# A nanobody interface with a transporter-associated domain

## The starting design and its site

The starting design is a nanobody (VHH) that lies across several strands and adjoining loops of a transporter-associated domain-containing protein from Enterobacterales. All structures and mutational effects described here are computed predictions, scored at the interface rather than measured.

Target sequence, possibly one domain of the protein: MLEAIAGEFPDEDETPDIIADGDGWLVKGGADLHSLEQALDCQELVSPTADYASLAGMLLSHSGHMPTAGDVVELHNLRFEIIEVSDYRIELVRITKLSDELEV

Starting nanobody: EVQLVESGGGLVKPGGSLRLSCAASGFSVSDNAMFWFRQAPGKEREFVSAISRSGVIHYADSVKGRFTISRDNAKNSLYLQMNSLRAEDTAVYYCVTLQRIGDELHFYWGQGTLVTVSS

In silico complex, binder last:
Amino acid sequence: MLEAIAGEFPDEDETPDIIADGDGWLVKGGADLHSLEQALDCQELVSPTADYASLAGMLLSHSGHMPTAGDVVELHNLRFEIIEVSDYRIELVRITKLSDELEV
Amino acid sequence: EVQLVESGGGLVKPGGSLRLSCAASGFSVSDNAMFWFRQAPGKEREFVSAISRSGVIHYADSVKGRFTISRDNAKNSLYLQMNSLRAEDTAVYYCVTLQRIGDELHFYWGQGTLVTVSS
């Protein structure tokens, strides 16, 4: 009969902080910037003088205010699209590399 | 208890259309971000589309213009209309919601529905 038990902990912790999506990455706001640099193969996100270490911290420092879903931040040749926010927290961001379509 | 049950997958020819449905229970689709993810054989799961709590919609570039996400709050359901299907769209499609529990952010996944695009 029945339902297979979910068993142990219905904890989906295997969801990584950084998920590749073919055209870019889906990244939790709490993702560590060192890990993000490794995934994106860039070295521009970590700053030795910054007082932030997470993606959310970097974006808040850049914007100076809490963003809303749909907001876009562009820096370091990356496009950061805010997917979801909570009351006091950036939850999820989609990152793509900016395309240089103006080179002719 | 959060439950997500996908349906509507099947076999379709290239260029065809298919509509996926996701019945949600244990939470309201209007109060939570909702997502479609997919996983092709031998590949990692990838983002397809999202709709935020406030109704802001996002798509992966590979599906933009061909897929449409929507939700029906009265039926507590999420949909994915897939047009102009290609072989590369073959995957198990997952309905997903995002919930914070304590200090941890969790994705809750449905069991998935298989979409096969083949001649």

Numbering runs sequentially along each chain and follows no antibody scheme. In CDR1, Ala33 and Phe35 rest on target Glu84 and Leu92, respectively. In CDR2, Arg53 pairs with target Glu84, Val56 meets target Ala69, and His58 lies against target Glu81 and Ile83. CDR3 reaches target Thr15, Lys28, Arg89, Glu91 and Leu92 through Arg100, Leu105 and Phe107. The framework also takes part, with Phe37 and Phe47 covering target Leu26 and nearby residues.

Each step is compared with the baseline, the best design up to that point.

## CDR2 and the charged side of CDR3

Step 1, H58R, is predicted to weaken binding. The CDR2 histidine hydrogen-bonds to target Glu81 and lies against both it and Ile83, whereas the arginine variant cannot be placed reliably. Although arginine complements glutamate in charge, the compact ring may fit this site better.

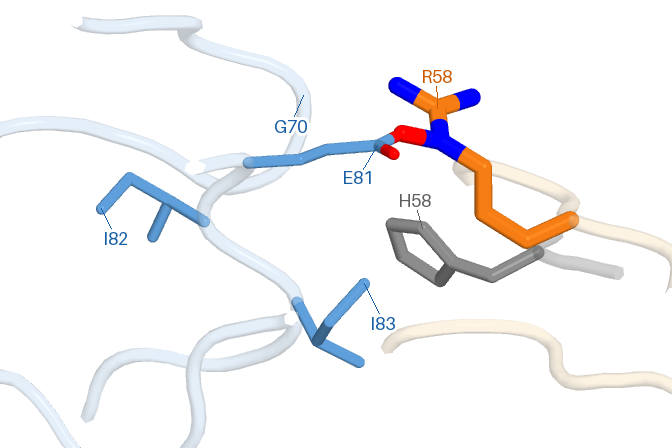
H58R near target Glu81 and Ile83, with the old side chain in gray, the new one in orange and target residues in blue. Dashes in these pictures mark polar contacts in a single prediction; a bond that most other predictions lack is treated as absent in the text.

In step 2, Y59L, predicted affinity increases, and the mutation enters the baseline. Tyr59 in CDR2 only grazes target Arg94, and leucine makes no persistent contact, so the benefit is probably indirect. Binder Phe35 gains packing against target Ile83, as does binder Leu98 against target Leu92. These hydrophobic contacts may outweigh what is lost: the backbone hydrogen bonds from binder Asp61 and Ser62 to target Asp23, and the contact of binder Phe107 with target Lys28.

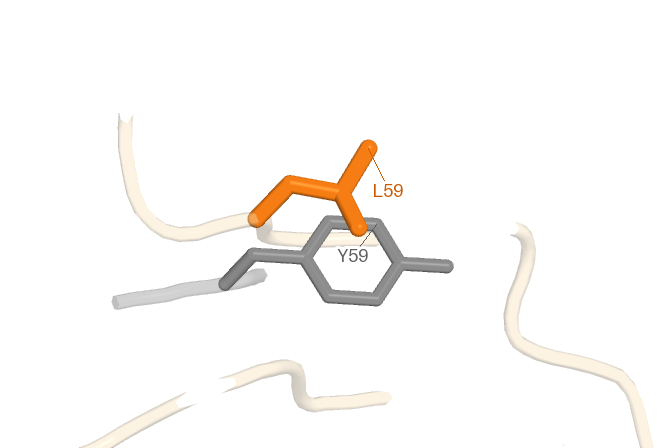
Y59L, with no target residue near enough to be drawn.

Step 3, R100N, is inferior by the score. Arg100 in CDR3 forms a salt bridge with target Glu91 and lies against target Arg89 despite their like charges. Asparagine hydrogen-bonds to both, but the nanobody shifts, and its Phe107 loses a baseline contact with target Ile19. A short, neutral amide apparently does not make up for the ion pair and packing.

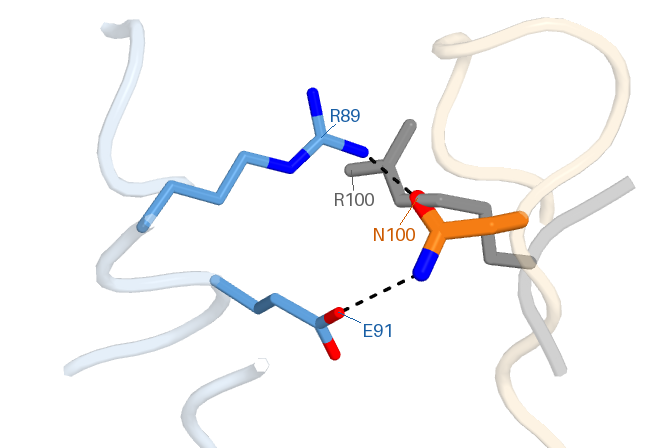
R100N beside target Arg89 and Glu91.

With R53E in step 4, predicted binding is reduced. Arg53 in CDR2 engages target Glu84 through packing, a salt bridge and a backbone hydrogen bond, and also bonds to the backbone of target Val85. Glutamate retains only the backbone bond to Glu84 and places a negative charge beside that acid, where repulsion is likely.

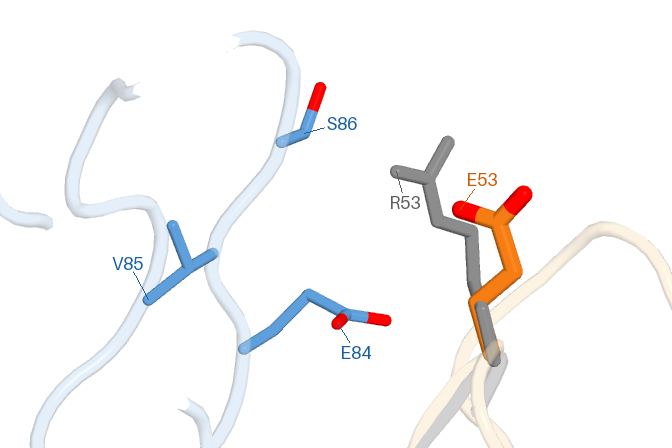
R53E with target Glu84, Val85 and Ser86.

Step 5, S54K, is predicted to diminish binding. Ser54 in CDR2 brushes target Ala69, while lysine finds no stable partner. Binder Ala33 also loses its packing against target Glu84, which suggests that a peripheral mutation can disturb contacts elsewhere.

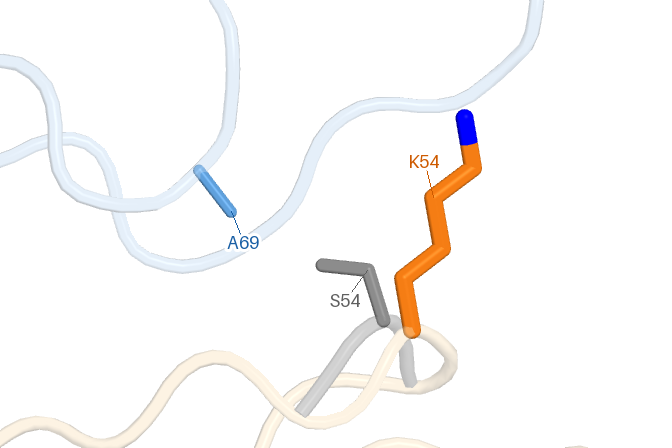
S54K near target Ala69.

## Around target Leu92 and Thr15

In step 6, F35E, predicted affinity decreases sharply. The CDR1 phenylalanine covers target Ile83 and Leu92, and with glutamate there is no dependable model of the complex. A likely reason is the cost of burying a carboxylate against hydrocarbon side chains that cannot replace its bonds to water.

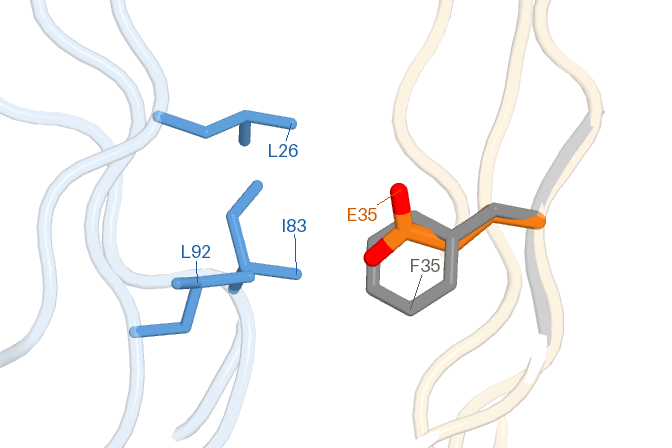
F35E laid onto the earlier design's pose, with target Leu26, Ile83 and Leu92.

Step 7, F107Q, is far inferior by the score. Phe107 in CDR3 touches target Thr15, Ile19 and Leu92, but the placement of the glutamine variant is uncertain. A polar amide is presumably a poor match for this largely nonpolar patch.

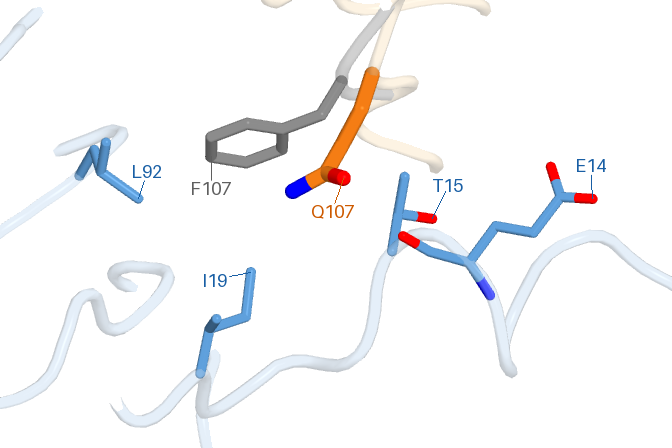
F107Q laid onto the earlier design's pose, with target Thr15, Ile19 and Leu92.

Step 8, F107L, is predicted to strengthen binding and joins Y59L in the baseline. Leucine gives up the ring's contacts with target Ile19 and Leu92, but stays against Thr15 and adds a backbone hydrogen bond to it. Binder Leu98 also gains contact with target Glu84. Together with the glutamine result, this suggests that the position favors nonpolar character, and that a smaller side chain lets the backbone approach the target.

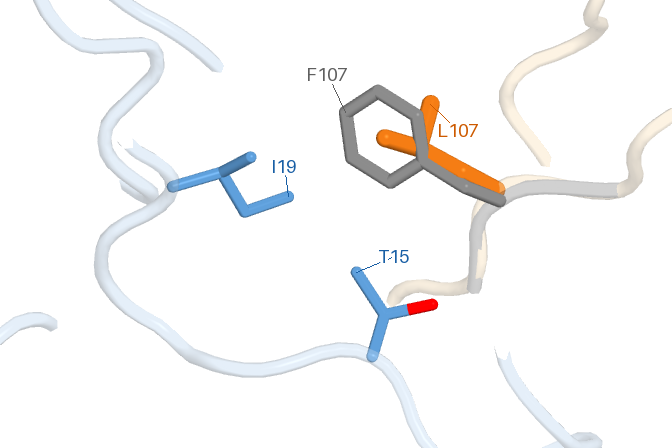
F107L with target Thr15 and Ile19, the old binder laid onto the new pose.

## The strands bearing target Glu84 and Glu91

With R53Y in step 9, predicted binding is greatly reduced. The arginine's network with target Glu84 and Val85 gives way to a complex with no well-defined arrangement. Tyrosine can donate a hydrogen bond, but its rigid, uncharged ring probably cannot serve both partners.

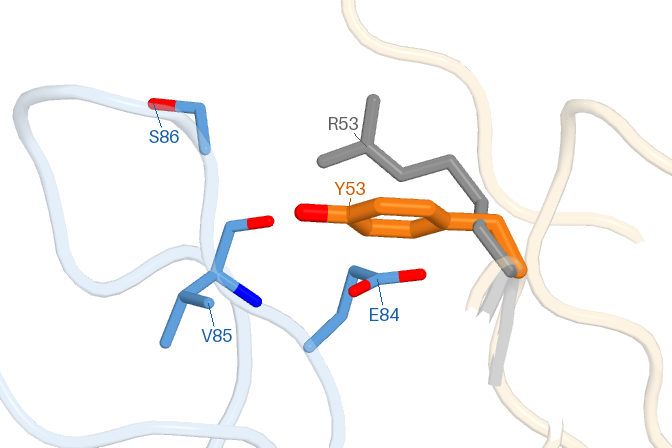
R53Y laid onto the earlier design's pose, with target Glu84, Val85 and Ser86.

Step 10, L98V, is predicted to weaken binding substantially. Leu98 in CDR3 spans target Glu84 and Leu92, whereas valine reaches only Leu92. Valine is just one carbon smaller, so reach appears to matter here in addition to hydrophobicity.

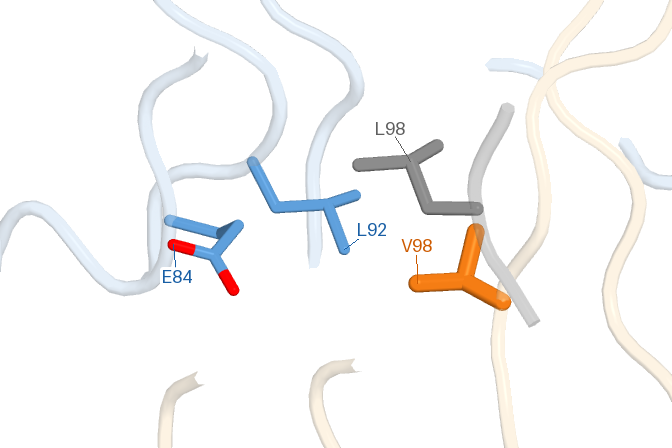
L98V with target Glu84 and Leu92.

For R100K, step 11, predicted affinity decreases markedly. Lysine preserves the salt bridge to target Glu91 and remains near the positive charge of target Arg89, but no longer packs against that residue. Binder Ala33 also loses contact with target Glu84. Charge alone thus seems insufficient, and arginine's flat guanidinium group may be what makes a neighboring arginine tolerable.

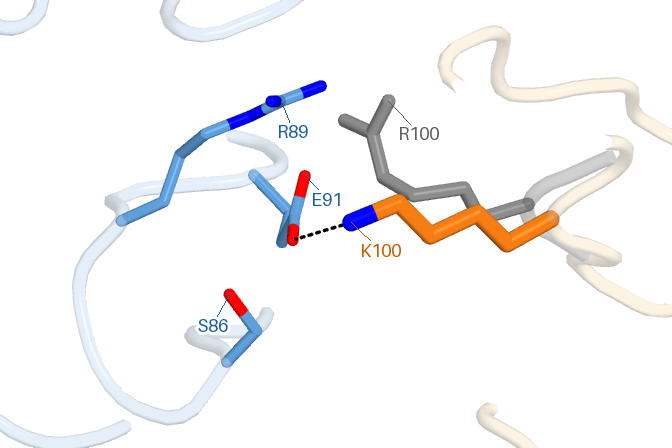
R100K among target Ser86, Arg89 and Glu91.

Step 12 introduces R53W, which is far inferior by the score. As with tyrosine, no reliable binding mode emerges. A larger aromatic surface appears to be no substitute for arginine's polar contacts with target Glu84 and Val85.

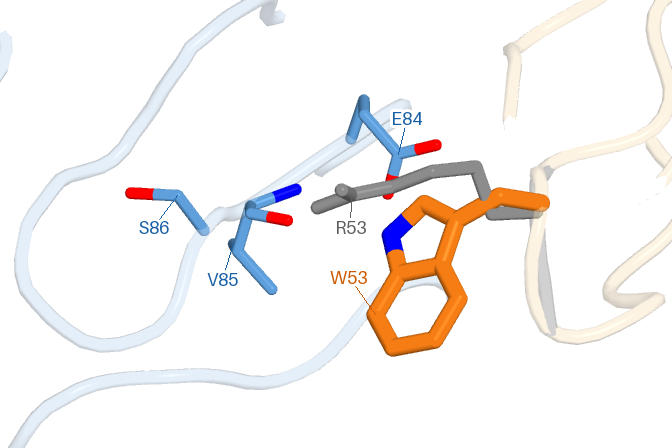
R53W laid onto the earlier design's pose, with target Glu84, Val85 and Ser86.

In step 13, R53Q is predicted to diminish binding greatly. The backbone hydrogen bond to target Glu84 survives, but the salt bridge, the packing and the bond to target Val85 disappear, and the nanobody moves. Because glutamine is neutral, repulsion cannot be the general explanation at this position. Loss of arginine's own contacts better fits all four replacements.

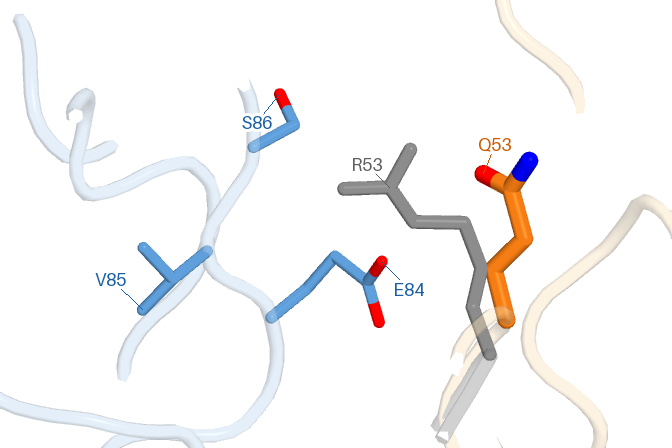
R53Q with target Glu84, Val85 and Ser86.

After L105Y in step 14, predicted binding is much reduced. Leu105 in CDR3 lies against target Lys28 and Glu91. Tyrosine keeps the Glu91 contact and the backbone hydrogen bond to Lys28, but loses the Lys28 packing. The nanobody also repositions: binder Leu98 leaves target Leu92, and binder Arg100 loses its packing with target Arg89 and its salt bridge to target Glu91. The bulkier ring may displace the surrounding loop.

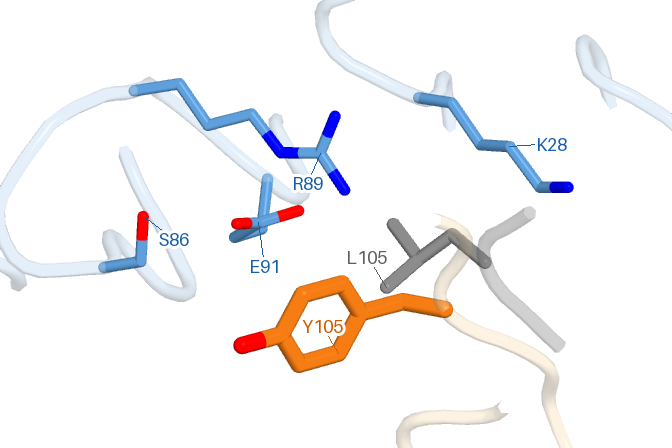
L105Y with target Lys28, Arg89 and Glu91.

In step 15, A33G, predicted affinity decreases steeply. The CDR1 alanine sits against target Glu84, and the glycine variant has no trustworthy placement. Removing the methyl group may both leave a gap and make the backbone more flexible.

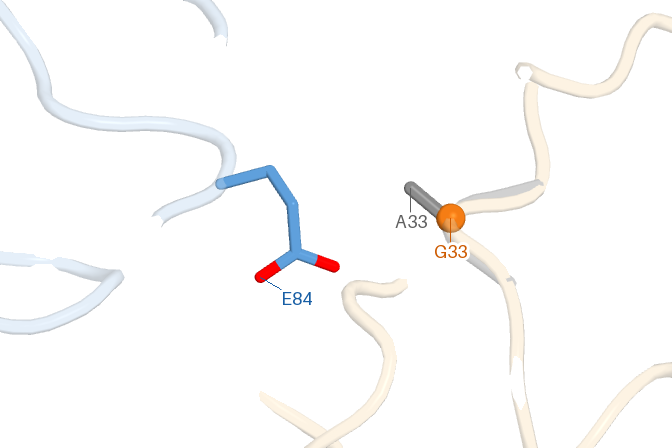
A33G laid onto the earlier design's pose, beside target Glu84.

Step 16, S52R, is predicted to weaken binding severely. Ser52 in CDR2 makes only glancing contact with target Ala69, Ile83 and Glu84, and the arginine variant yields no convincing complex. There may be too little room for a long side chain, even with an acidic partner nearby.

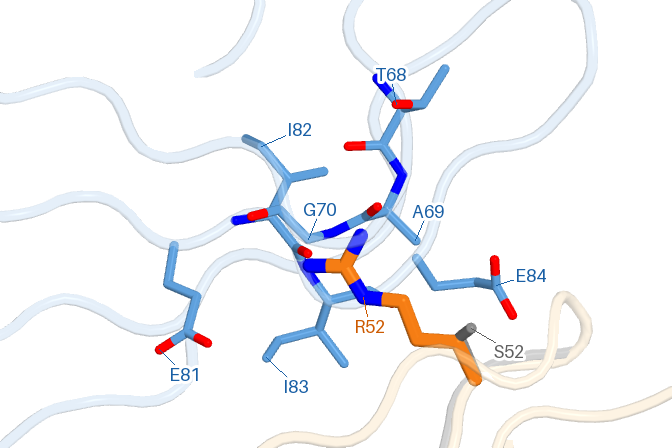
S52R laid onto the earlier design's pose, with target Ala69, Glu81, Ile83 and Glu84.

## The target loop from Asp13 to Thr15

Step 17, H106D, is predicted to boost binding and is carried forward. His106 in CDR3 hydrogen-bonds to the backbone of target Asp13. Aspartate instead settles against target Thr15 and bonds to both its backbone and its side chain. A carboxylate is well suited to accepting hydrogen bonds from an amide and a hydroxyl, which may outweigh the new proximity of binder Glu104 to the like-charged target Glu14.

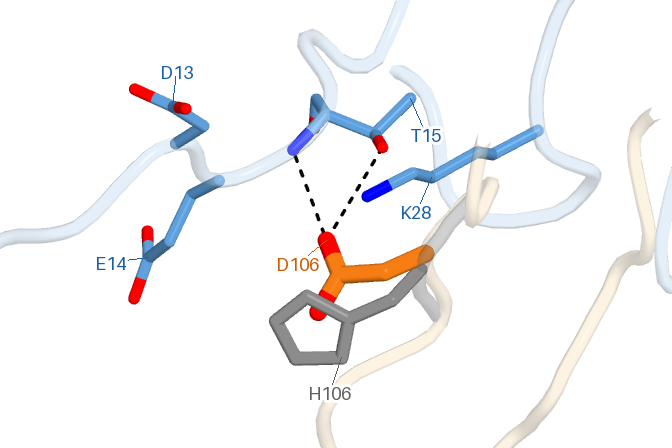
H106D with target Asp13, Glu14, Thr15 and Lys28.

## The whole interface

The best design is Y59L+F107L+H106D. It is far superior to the starting design by the score, and its interface is predicted with confidence.

Final nanobody: EVQLVESGGGLVKPGGSLRLSCAASGFSVSDNAMFWFRQAPGKEREFVSAISRSGVIHLADSVKGRFTISRDNAKNSLYLQMNSLRAEDTAVYYCVTLQRIGDELDLYWGQGTLVTVSS

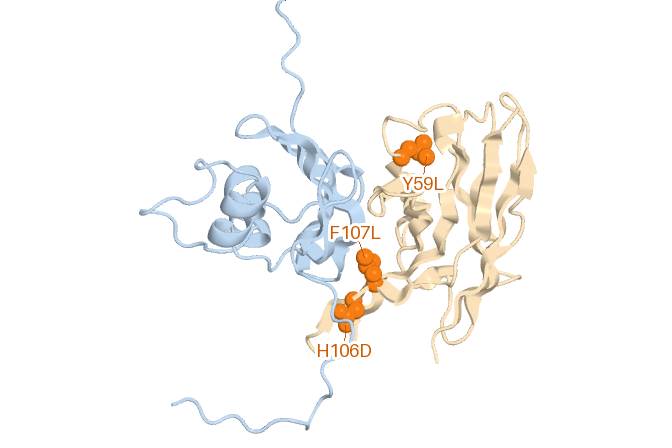
The final complex, with the target in pale blue, the binder in pale orange and side chains that differ from the start as orange spheres.

The predictions favor a closely fitted nonpolar center, with binder Phe35 over target Ile83 and Leu92, binder Leu98 reaching target Glu84 and Leu92, and the methyl of binder Ala33 against target Glu84. Around it, they favor arginine at binder position 53 for target Glu84 and Val85, arginine at 100 for target Arg89 and Glu91, and histidine at 58 for target Glu81 and Ile83.

Along CDR3, the preferred residues are leucine at 105 against target Lys28, followed by aspartate at 106 and leucine at 107, which engage target Thr15 through packing and hydrogen bonds. Leucine at binder position 59 appears to help indirectly. Binder Phe37, Phe47 and Val56 also remain in contact, although no step tests them.

The predictions argue against polar groups on the nonpolar patches (binder positions 35 and 107), shorter side chains at 33 and 98, an aromatic ring at 105, and replacement of either arginine, even by lysine at 100. They also disfavor adding long basic side chains at 52, 54 or 58. Despite the acidic residues at this site, positive charge appears useful only where the side chain carrying it also fits.